Engineer: The target is an FHA domain-containing protein from Chloroflexota.

Target sequence: MAGETRKFDHDTNPELTADPAIKPIDLGMPRPWRIALRLMDFQMQMIFDLGGTIVIGRAHPESGFYPDVDLGGFKGNEMGVSREHLYFKLDGDRVTVIDNGSANGTHLNGVWMKPHEAYPIRHGDEITLGLMKLQVELLTNPFF

Starting minibinder: DMREYFRIQFNLYKQAFESNGLKDKELIESVFEAMKKNFKGQGLDDDPLFKEIKESFKELKSR

Structure prediction before any mutation:
């Protein structure tokens, strides 16, 4: 049996140190961002909080791999979504996305993303994983 | 772990189908059918953990 599938929310705990000298500048970061992903081909949406790293892809039970957001239920395999396709990552106060060497690639607003490079995301951006189109909405964290 | 995976996917899928206007029994049935697609129908209906989570969400809905 394959071991534990990769977990990517290990960065949800902010860097808390015994040295508080710079704390007055850290106003509410890192707080979870709330992200809505609109599955354009299905006229559906999913909402999740991003406090660290979220893996988007499709489950592969035979190898024991399970992403945080599993697009397999929405024809992910047929639309070319890889098992470990895309990361959403909180990098400081910015949301970034990273293609993890997917088989069919990722496009951000129609432009091919180089694998393993971080790209900043803005509200309303369109990300295409293979053929699956997602529109990203960056929602205000209700605790801001 | 598999319990957390199922719980997360059920909540995400429920949101997705609700946002498309599905409600009640049709919503829950569609959610579980979609979740089973990655398992190619191989035994997920008989998986004790999947059954437990399915029953737990049916109980929440009935309240």
């Amino acid at each position: 049996m394959a071991g534990e599938t990769r977990k990517f929310d290990h960065d949800t705990n902010p860097e808390l140190t015994a040295d508080p000298a710079i704390k007055p500048i850290d106003l509410g970061m890192p707080r979870p961002w709330r992200i809505a992903l609109r599955l354009m081909d299905f006229q559906m949406q999913m909402i999740f909080d991003l406090g660290g790293t979220i893996v988007i892809g499709r489950a592969h039970p035979e190898s024991g791999f399970y992403p945080d957001v599993d697009l397999g239920g929405f024809k992910g395999n047929e639309m070319g979504v890889s098992r470990e396709h895309l990361y959403f990552k909180l990098d400081g106060d910015r949301v970034t996305v990273i293609d993890n060497g997917s088989a069919n690639g990722t496009h951000l607003n129609g432009v091919w993303m180089k694998p393993h490079e971080a790209y900043p995301i803005r509200h309303g951006d369109e990300i295409t994983l293979g053929l699956m189109k997602l529109q990203v909405e960056l929602l205000t964290n209700p605790f801001f | 772990d598999m319990r957390e995976y199922f719980r997360i996917q059920f909540n995400l899928y429920k949101q997705a189908f609700e946002s498309n206007g599905l409600k009640d029994k049709e919503l829950i049935e569609s959610v579980f059918e979609a979740m089973k697609k990655n398992f190619k129908g191989q035994g997920l209906d008989d998986d004790p953990l999947f059954k437990e989570i399915k029953e737990s969400f049916k109980e929440l809905k009935s309240r």

Analyst: Every structure and every change in binding described here is a prediction, not a measurement.

Engineer: What does L12E+A16I+K40R do to the starting binder?

Analyst: The modelled interface deteriorates sharply, and the mutant has no reliable placement. In the parent, helix 1 sets L12 against target M46 and V69, and A16 against target M44 and F74. Charge or branched bulk probably suits this greasy patch poorly, though neither is tested alone. K40, in helix 2, only grazes target E62.

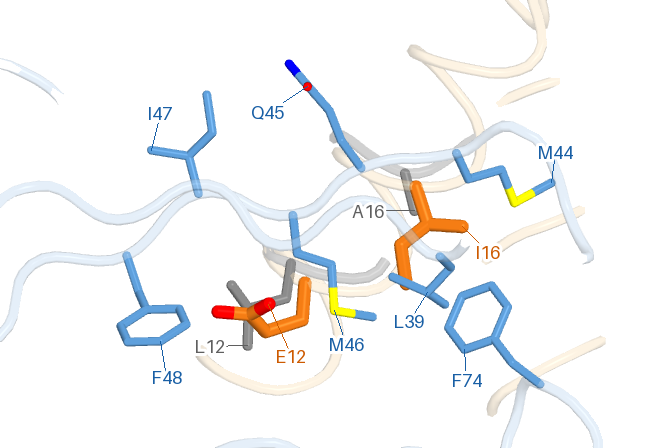
L12E and A16I are overlaid on the parent's pose near target M44, M46 and F74, with old side chains gray, new ones orange and target residues blue. Each close-up shows one of several predicted models, with close polar atoms joined by dashes; only those that persist from model to model count as bonds in the text.

Engineer: How about Y5K+Q9K+F17M, all in helix 1?

Analyst: Predicted binding is greatly reduced, and the binder shifts. Y5 lies against target A59, Y66 and D70, whereas K5 finds no lasting partner. K9 forms a salt bridge with target D70 but gives up Q9's hydrogen bonds to the backbone of D68 and D70. M17 keeps target M44 and loses F74. The new charge pair apparently cannot make up for these losses.

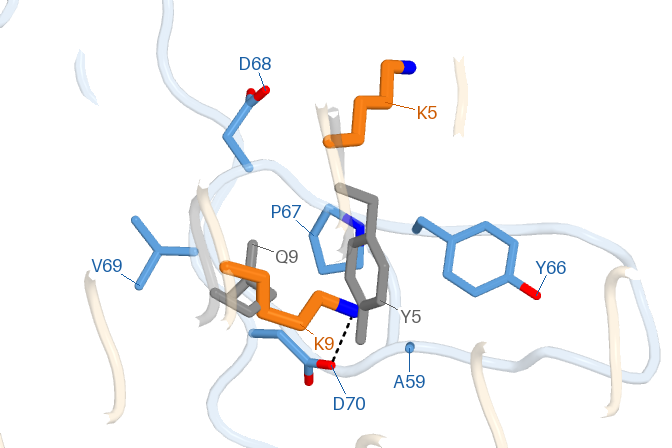
Y5K and Q9K are shown with target A59, Y66, D68 and D70.

Engineer: And F17L+K40M?

Analyst: The modelled interface improves, so this mutant becomes the parent. L17 only brushes target M44 and F74, where phenylalanine sits firmly, and M40 has no stable contact, so the swapped residues do not explain the gain. The binder does shift: its Y5 moves from target D70 to P67, bonding to the backbone there, and its F6 meets target Y66.

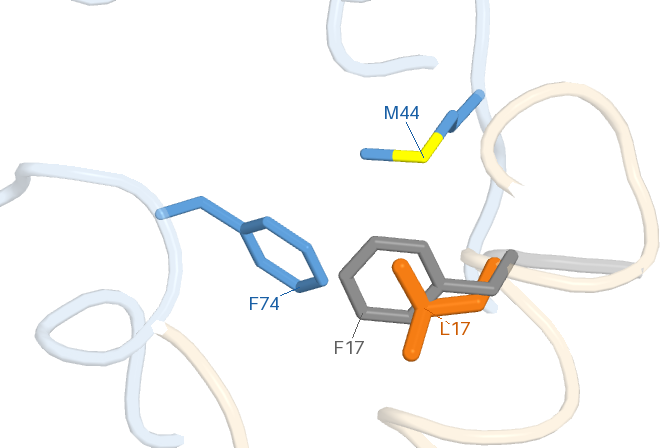
F17L is shown with target M44 and F74.

Engineer: What happens with F6M+Y13D+K37D on that parent?

Analyst: It is predicted to destabilize the complex severely. Y13, in helix 1, touches target M46, D70, G73 and F74 and makes hydrogen bonds there. Aspartate hardly reaches that surface and brings negative charge near target D70, a likely penalty. M6 also loosens the contact with target Y66, while position 37 stays on the fringe of target P61.

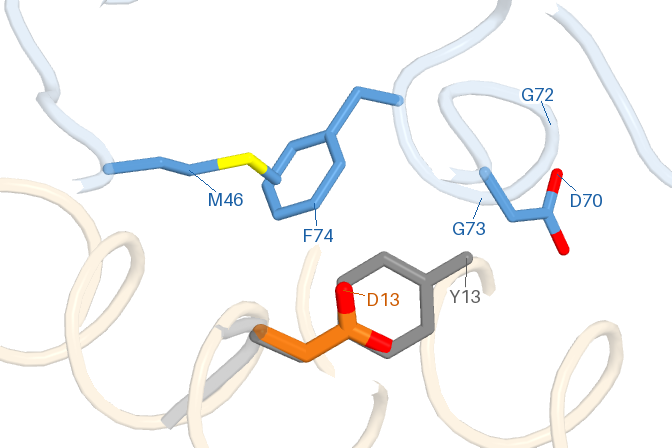
Y13D is shown with target M46, D70, G73 and F74.

Engineer: L17W+N20M changes helix 1 and the loop after it. How does that fare?

Analyst: Predicted binding falls far below the parent's. Both new side chains reach target M44, but N20's hydrogen bond to the backbone of target Q43 disappears. Binder Y13 also loses target G73, and binder A16 loses target F74. Two larger residues may crowd this corner and disturb their neighbours.

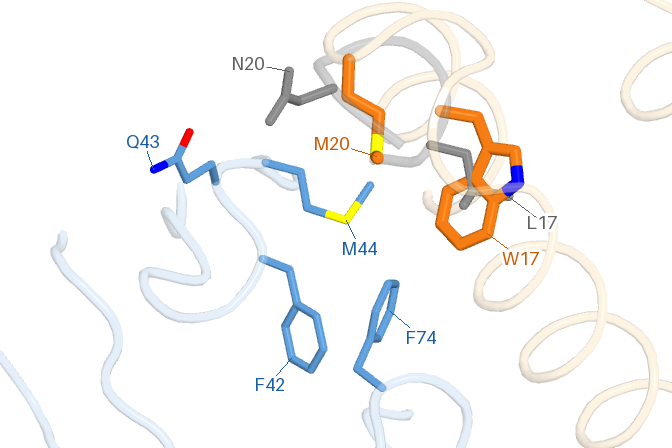
L17W and N20M are shown with target F42, Q43, M44 and F74.

Engineer: What about M35Q+G41A, in helix 2?

Analyst: Predicted binding is essentially unchanged, and the parent stays. Neither residue at 35 engages the target. Alanine's methyl group rests on target P61, which G41 only skims, but binder F6 loses target Y66 and binder Y13 loses target G73. The gains and losses may cancel.

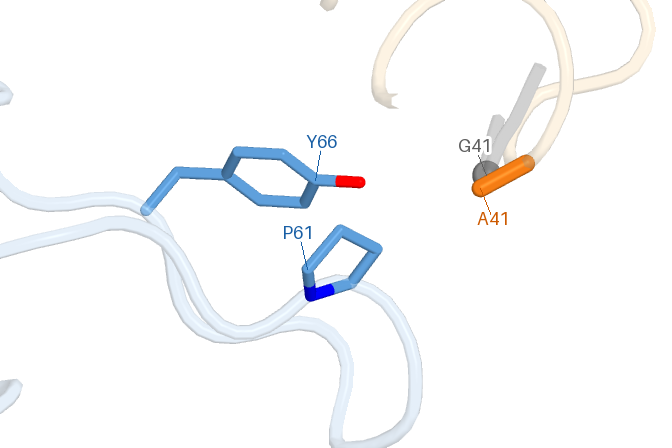
G41A is shown with target P61 and Y66.

Engineer: And G41L+Q42F?

Analyst: The modelled interface deteriorates. L41 reaches target P61, and the binder's F42 lies against target Y66, as Q42 does. Elsewhere, binder F6 loses Y66 and binder N20 loses its bond to target Q43. Extra hydrophobic bulk here may unsettle the fit more than it adds to it.

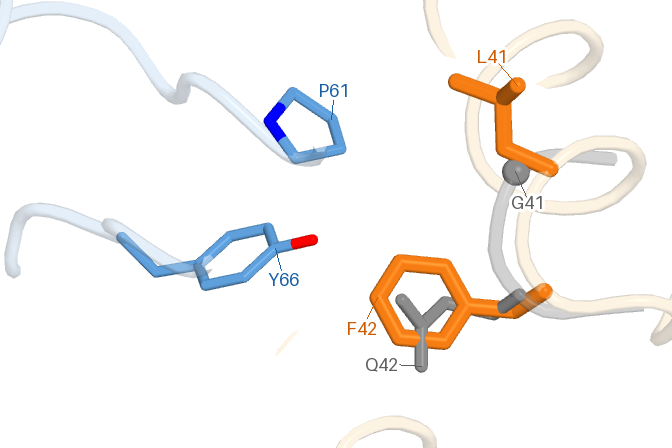
G41L and Q42F are shown with target P61 and Y66, the parent overlaid on the mutant's pose.

Engineer: What comes of L17F+N20A+K37R?

Analyst: This combination is predicted to stabilize the complex and is carried forward as the parent. The restored F17 sits firmly against target M44 and F74. A20 trades asparagine's bond to target Q43 for contact with M44, while R37 remains marginal beside target P61. Binder S30 and V31 now engage target G73, although Y13 loses some hydrogen bonds. A ring with a small neighbour plausibly fits this hydrophobic corner well, but no swap can take the credit alone.

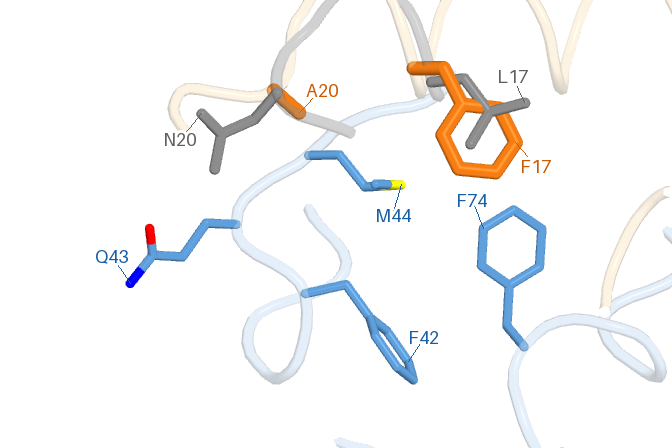
L17F and N20A are shown with target F42, Q43, M44 and F74.

Engineer: How does S30N+M40K compare with the new parent?

Analyst: Predicted binding stays about level. In helix 2, asparagine makes the same hydrogen bond to the backbone of target G73 as serine, so either small polar residue seems to serve. Position 40 holds no lasting contact as methionine or lysine.

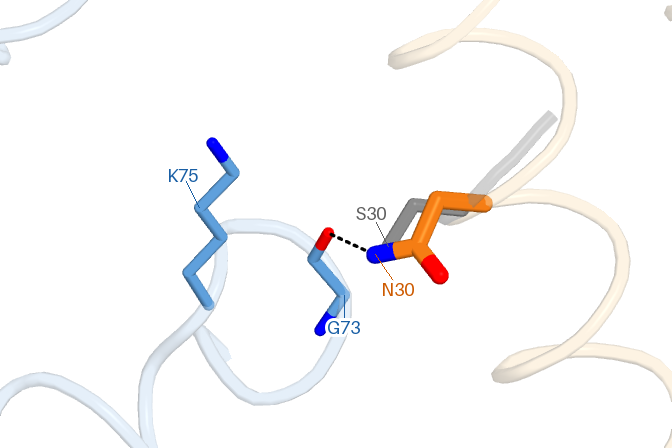
S30N is shown with target G73 and K75.

Engineer: And S30N+Q42E?

Analyst: The modelled interface neither improves nor deteriorates appreciably. N30 again keeps the bond to target G73. E42 stays against target Y66 and adds a hydrogen bond to it, but binder N38's backbone loses its own bond to that tyrosine, which looks like an even exchange.

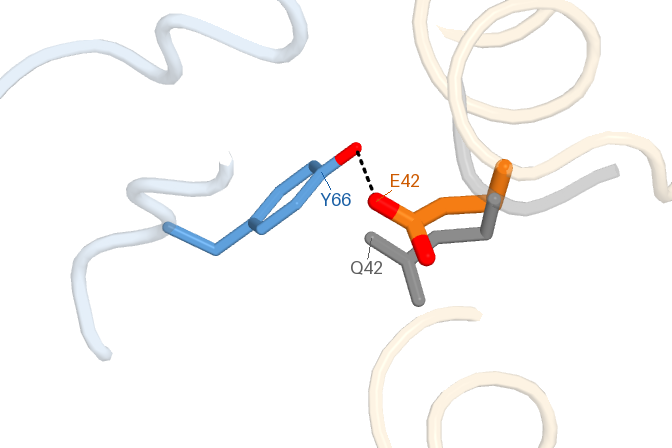
Q42E is shown with target Y66.

Engineer: What does Y5H+Q15T+S30T do?

Analyst: Predicted binding drops steeply. H5 keeps target Y66 and the bond to the P67 backbone, but no longer lies against the proline. Q15, in helix 1, rests on target I47 and bonds to its backbone, which the shorter threonine seems unable to reach. T30 also loses the bond to target G73. The swaps look mild, yet each gives something up.

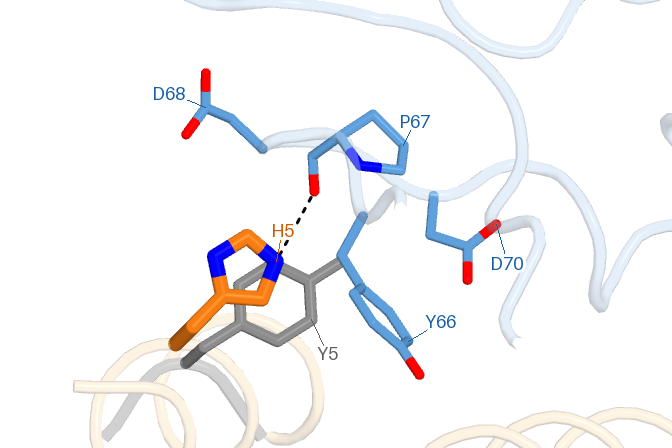
Y5H is shown with target Y66, P67, D68 and D70.

Engineer: What about F6M+Q15A?

Analyst: The pair is predicted to destabilize the complex strongly. M6 leaves target Y66, and A15 has no amide to bond to the backbone of target I47. Binder L12 and F17 also lose target M46 and F74, respectively. Each of these positions now features in two heavy losses, which suggests that the ring and the long amide matter, though neither is isolated.

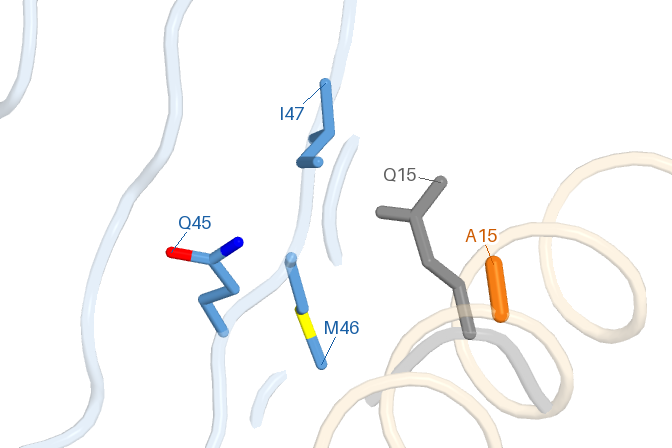
Q15A is shown with target Q45, M46 and I47.

Engineer: And L22P+F32K+Q42E?

Analyst: Predicted binding hardly moves. Position 22 in the loop and position 32 in helix 2 have no regular target partner before or after, which may be why such drastic swaps are tolerated. E42 again gains a bond to target Y66 as binder N38's backbone loses one.

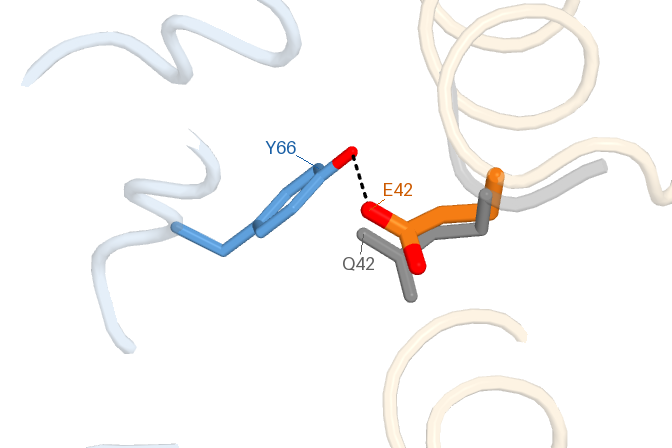
Q42E is shown beside target Y66.

Engineer: How does Y13F+V31A fare?

Analyst: The modelled interface holds roughly steady, so the parent remains. F13 keeps target F74 but loses M46 and the bond to the D70 backbone. A31 keeps target G73 and loses F74, while binder A16 picks up F74. Tyrosine's hydroxyl therefore seems dispensable here, with the ring still in place.

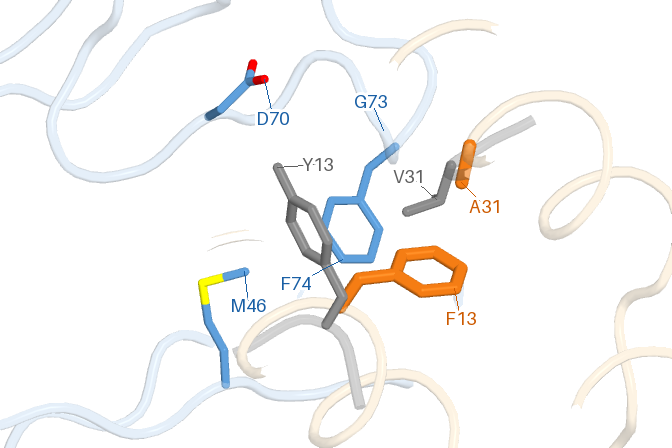
Y13F and V31A are shown with target M46, D70, G73 and F74.

Engineer: What happens with F17K+A20L+A34V?

Analyst: The modelled interface deteriorates badly, leaving no trustworthy binding position. Lysine would put charge where F17 meets hydrophobic target M44 and F74. Leucine adds bulk where A20 meets M44, and valine does so where A34 skims target G73. Misplaced charge and crowding are plausible causes, but there are no dependable new contacts to check.

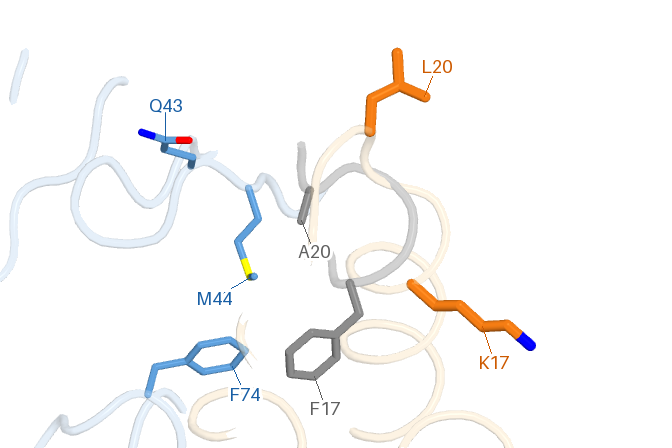
F17K and A20L are overlaid on the parent's pose near target Q43, M44 and F74.

Engineer: And Y13R+N38T?

Analyst: Predicted binding is much reduced. R13 keeps target F74 and the bond to the D70 backbone, and adds a salt bridge to D70, but loses M46. T38, in helix 2, retains target Y66 while losing asparagine's hydrogen bond to D70. Since F13 also loses M46 without harm, the missing ring, the added charge or the lost N38 bond are likelier causes.

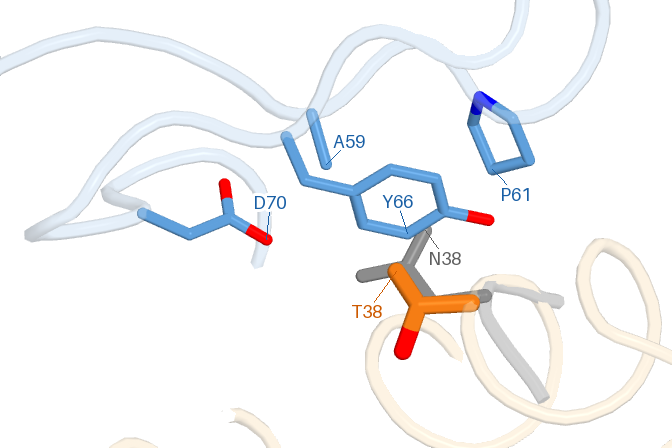
N38T is shown with target A59, P61, Y66 and D70.

Engineer: Which design comes out best overall?

Analyst: The parent made by L17F+N20A+K37R. With F17 restored, it differs from the start by N20A+K37R+K40M, and it has improved predicted binding and a confidently modelled interface.

Final sequence: DMREYFRIQFNLYKQAFESAGLKDKELIESVFEAMKRNFMGQGLDDDPLFKEIKESFKELKSR

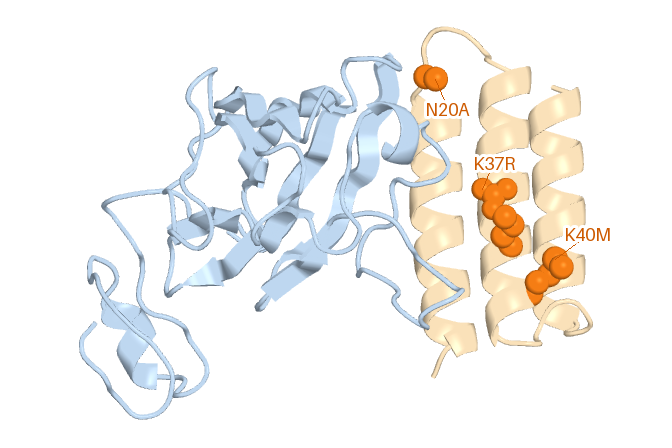
The final complex is shown with the target pale blue, the binder pale orange and side chains that differ from the start as orange spheres.

Engineer: What does this target want from a binder?

Analyst: The predictions favor hydrophobic cover for target M44, M46 and F74, supplied by binder L12, Y13, F17 and L27, with small alanines at 16 and 20. Position 13 does best with an aromatic ring, and 17 accepts phenylalanine or leucine. Around target Y66 and P67, they favor keeping the binder's aromatic Y5 and F6.

They also favor neutral polar side chains that reach the target's backbone: Q9 to D68 and D70, Q15 to I47, S19 to Q45, and serine or asparagine at 30 to G73. Binder N38 adds a bond to target D70. Binder positions 22, 32, 35 and 40 appear tolerant.

Because the swaps come in groups, the warnings are inferences. The predictions disfavor charge at binder positions 12, 13 and 17, extra bulk at 16 and 20 or at 41 and 42 together, and shortening Q15. Neither mutant that gains a salt bridge to target D70 comes out ahead, so the predictions favor keeping the rings and hydrogen bonds over trading them for a charge pair.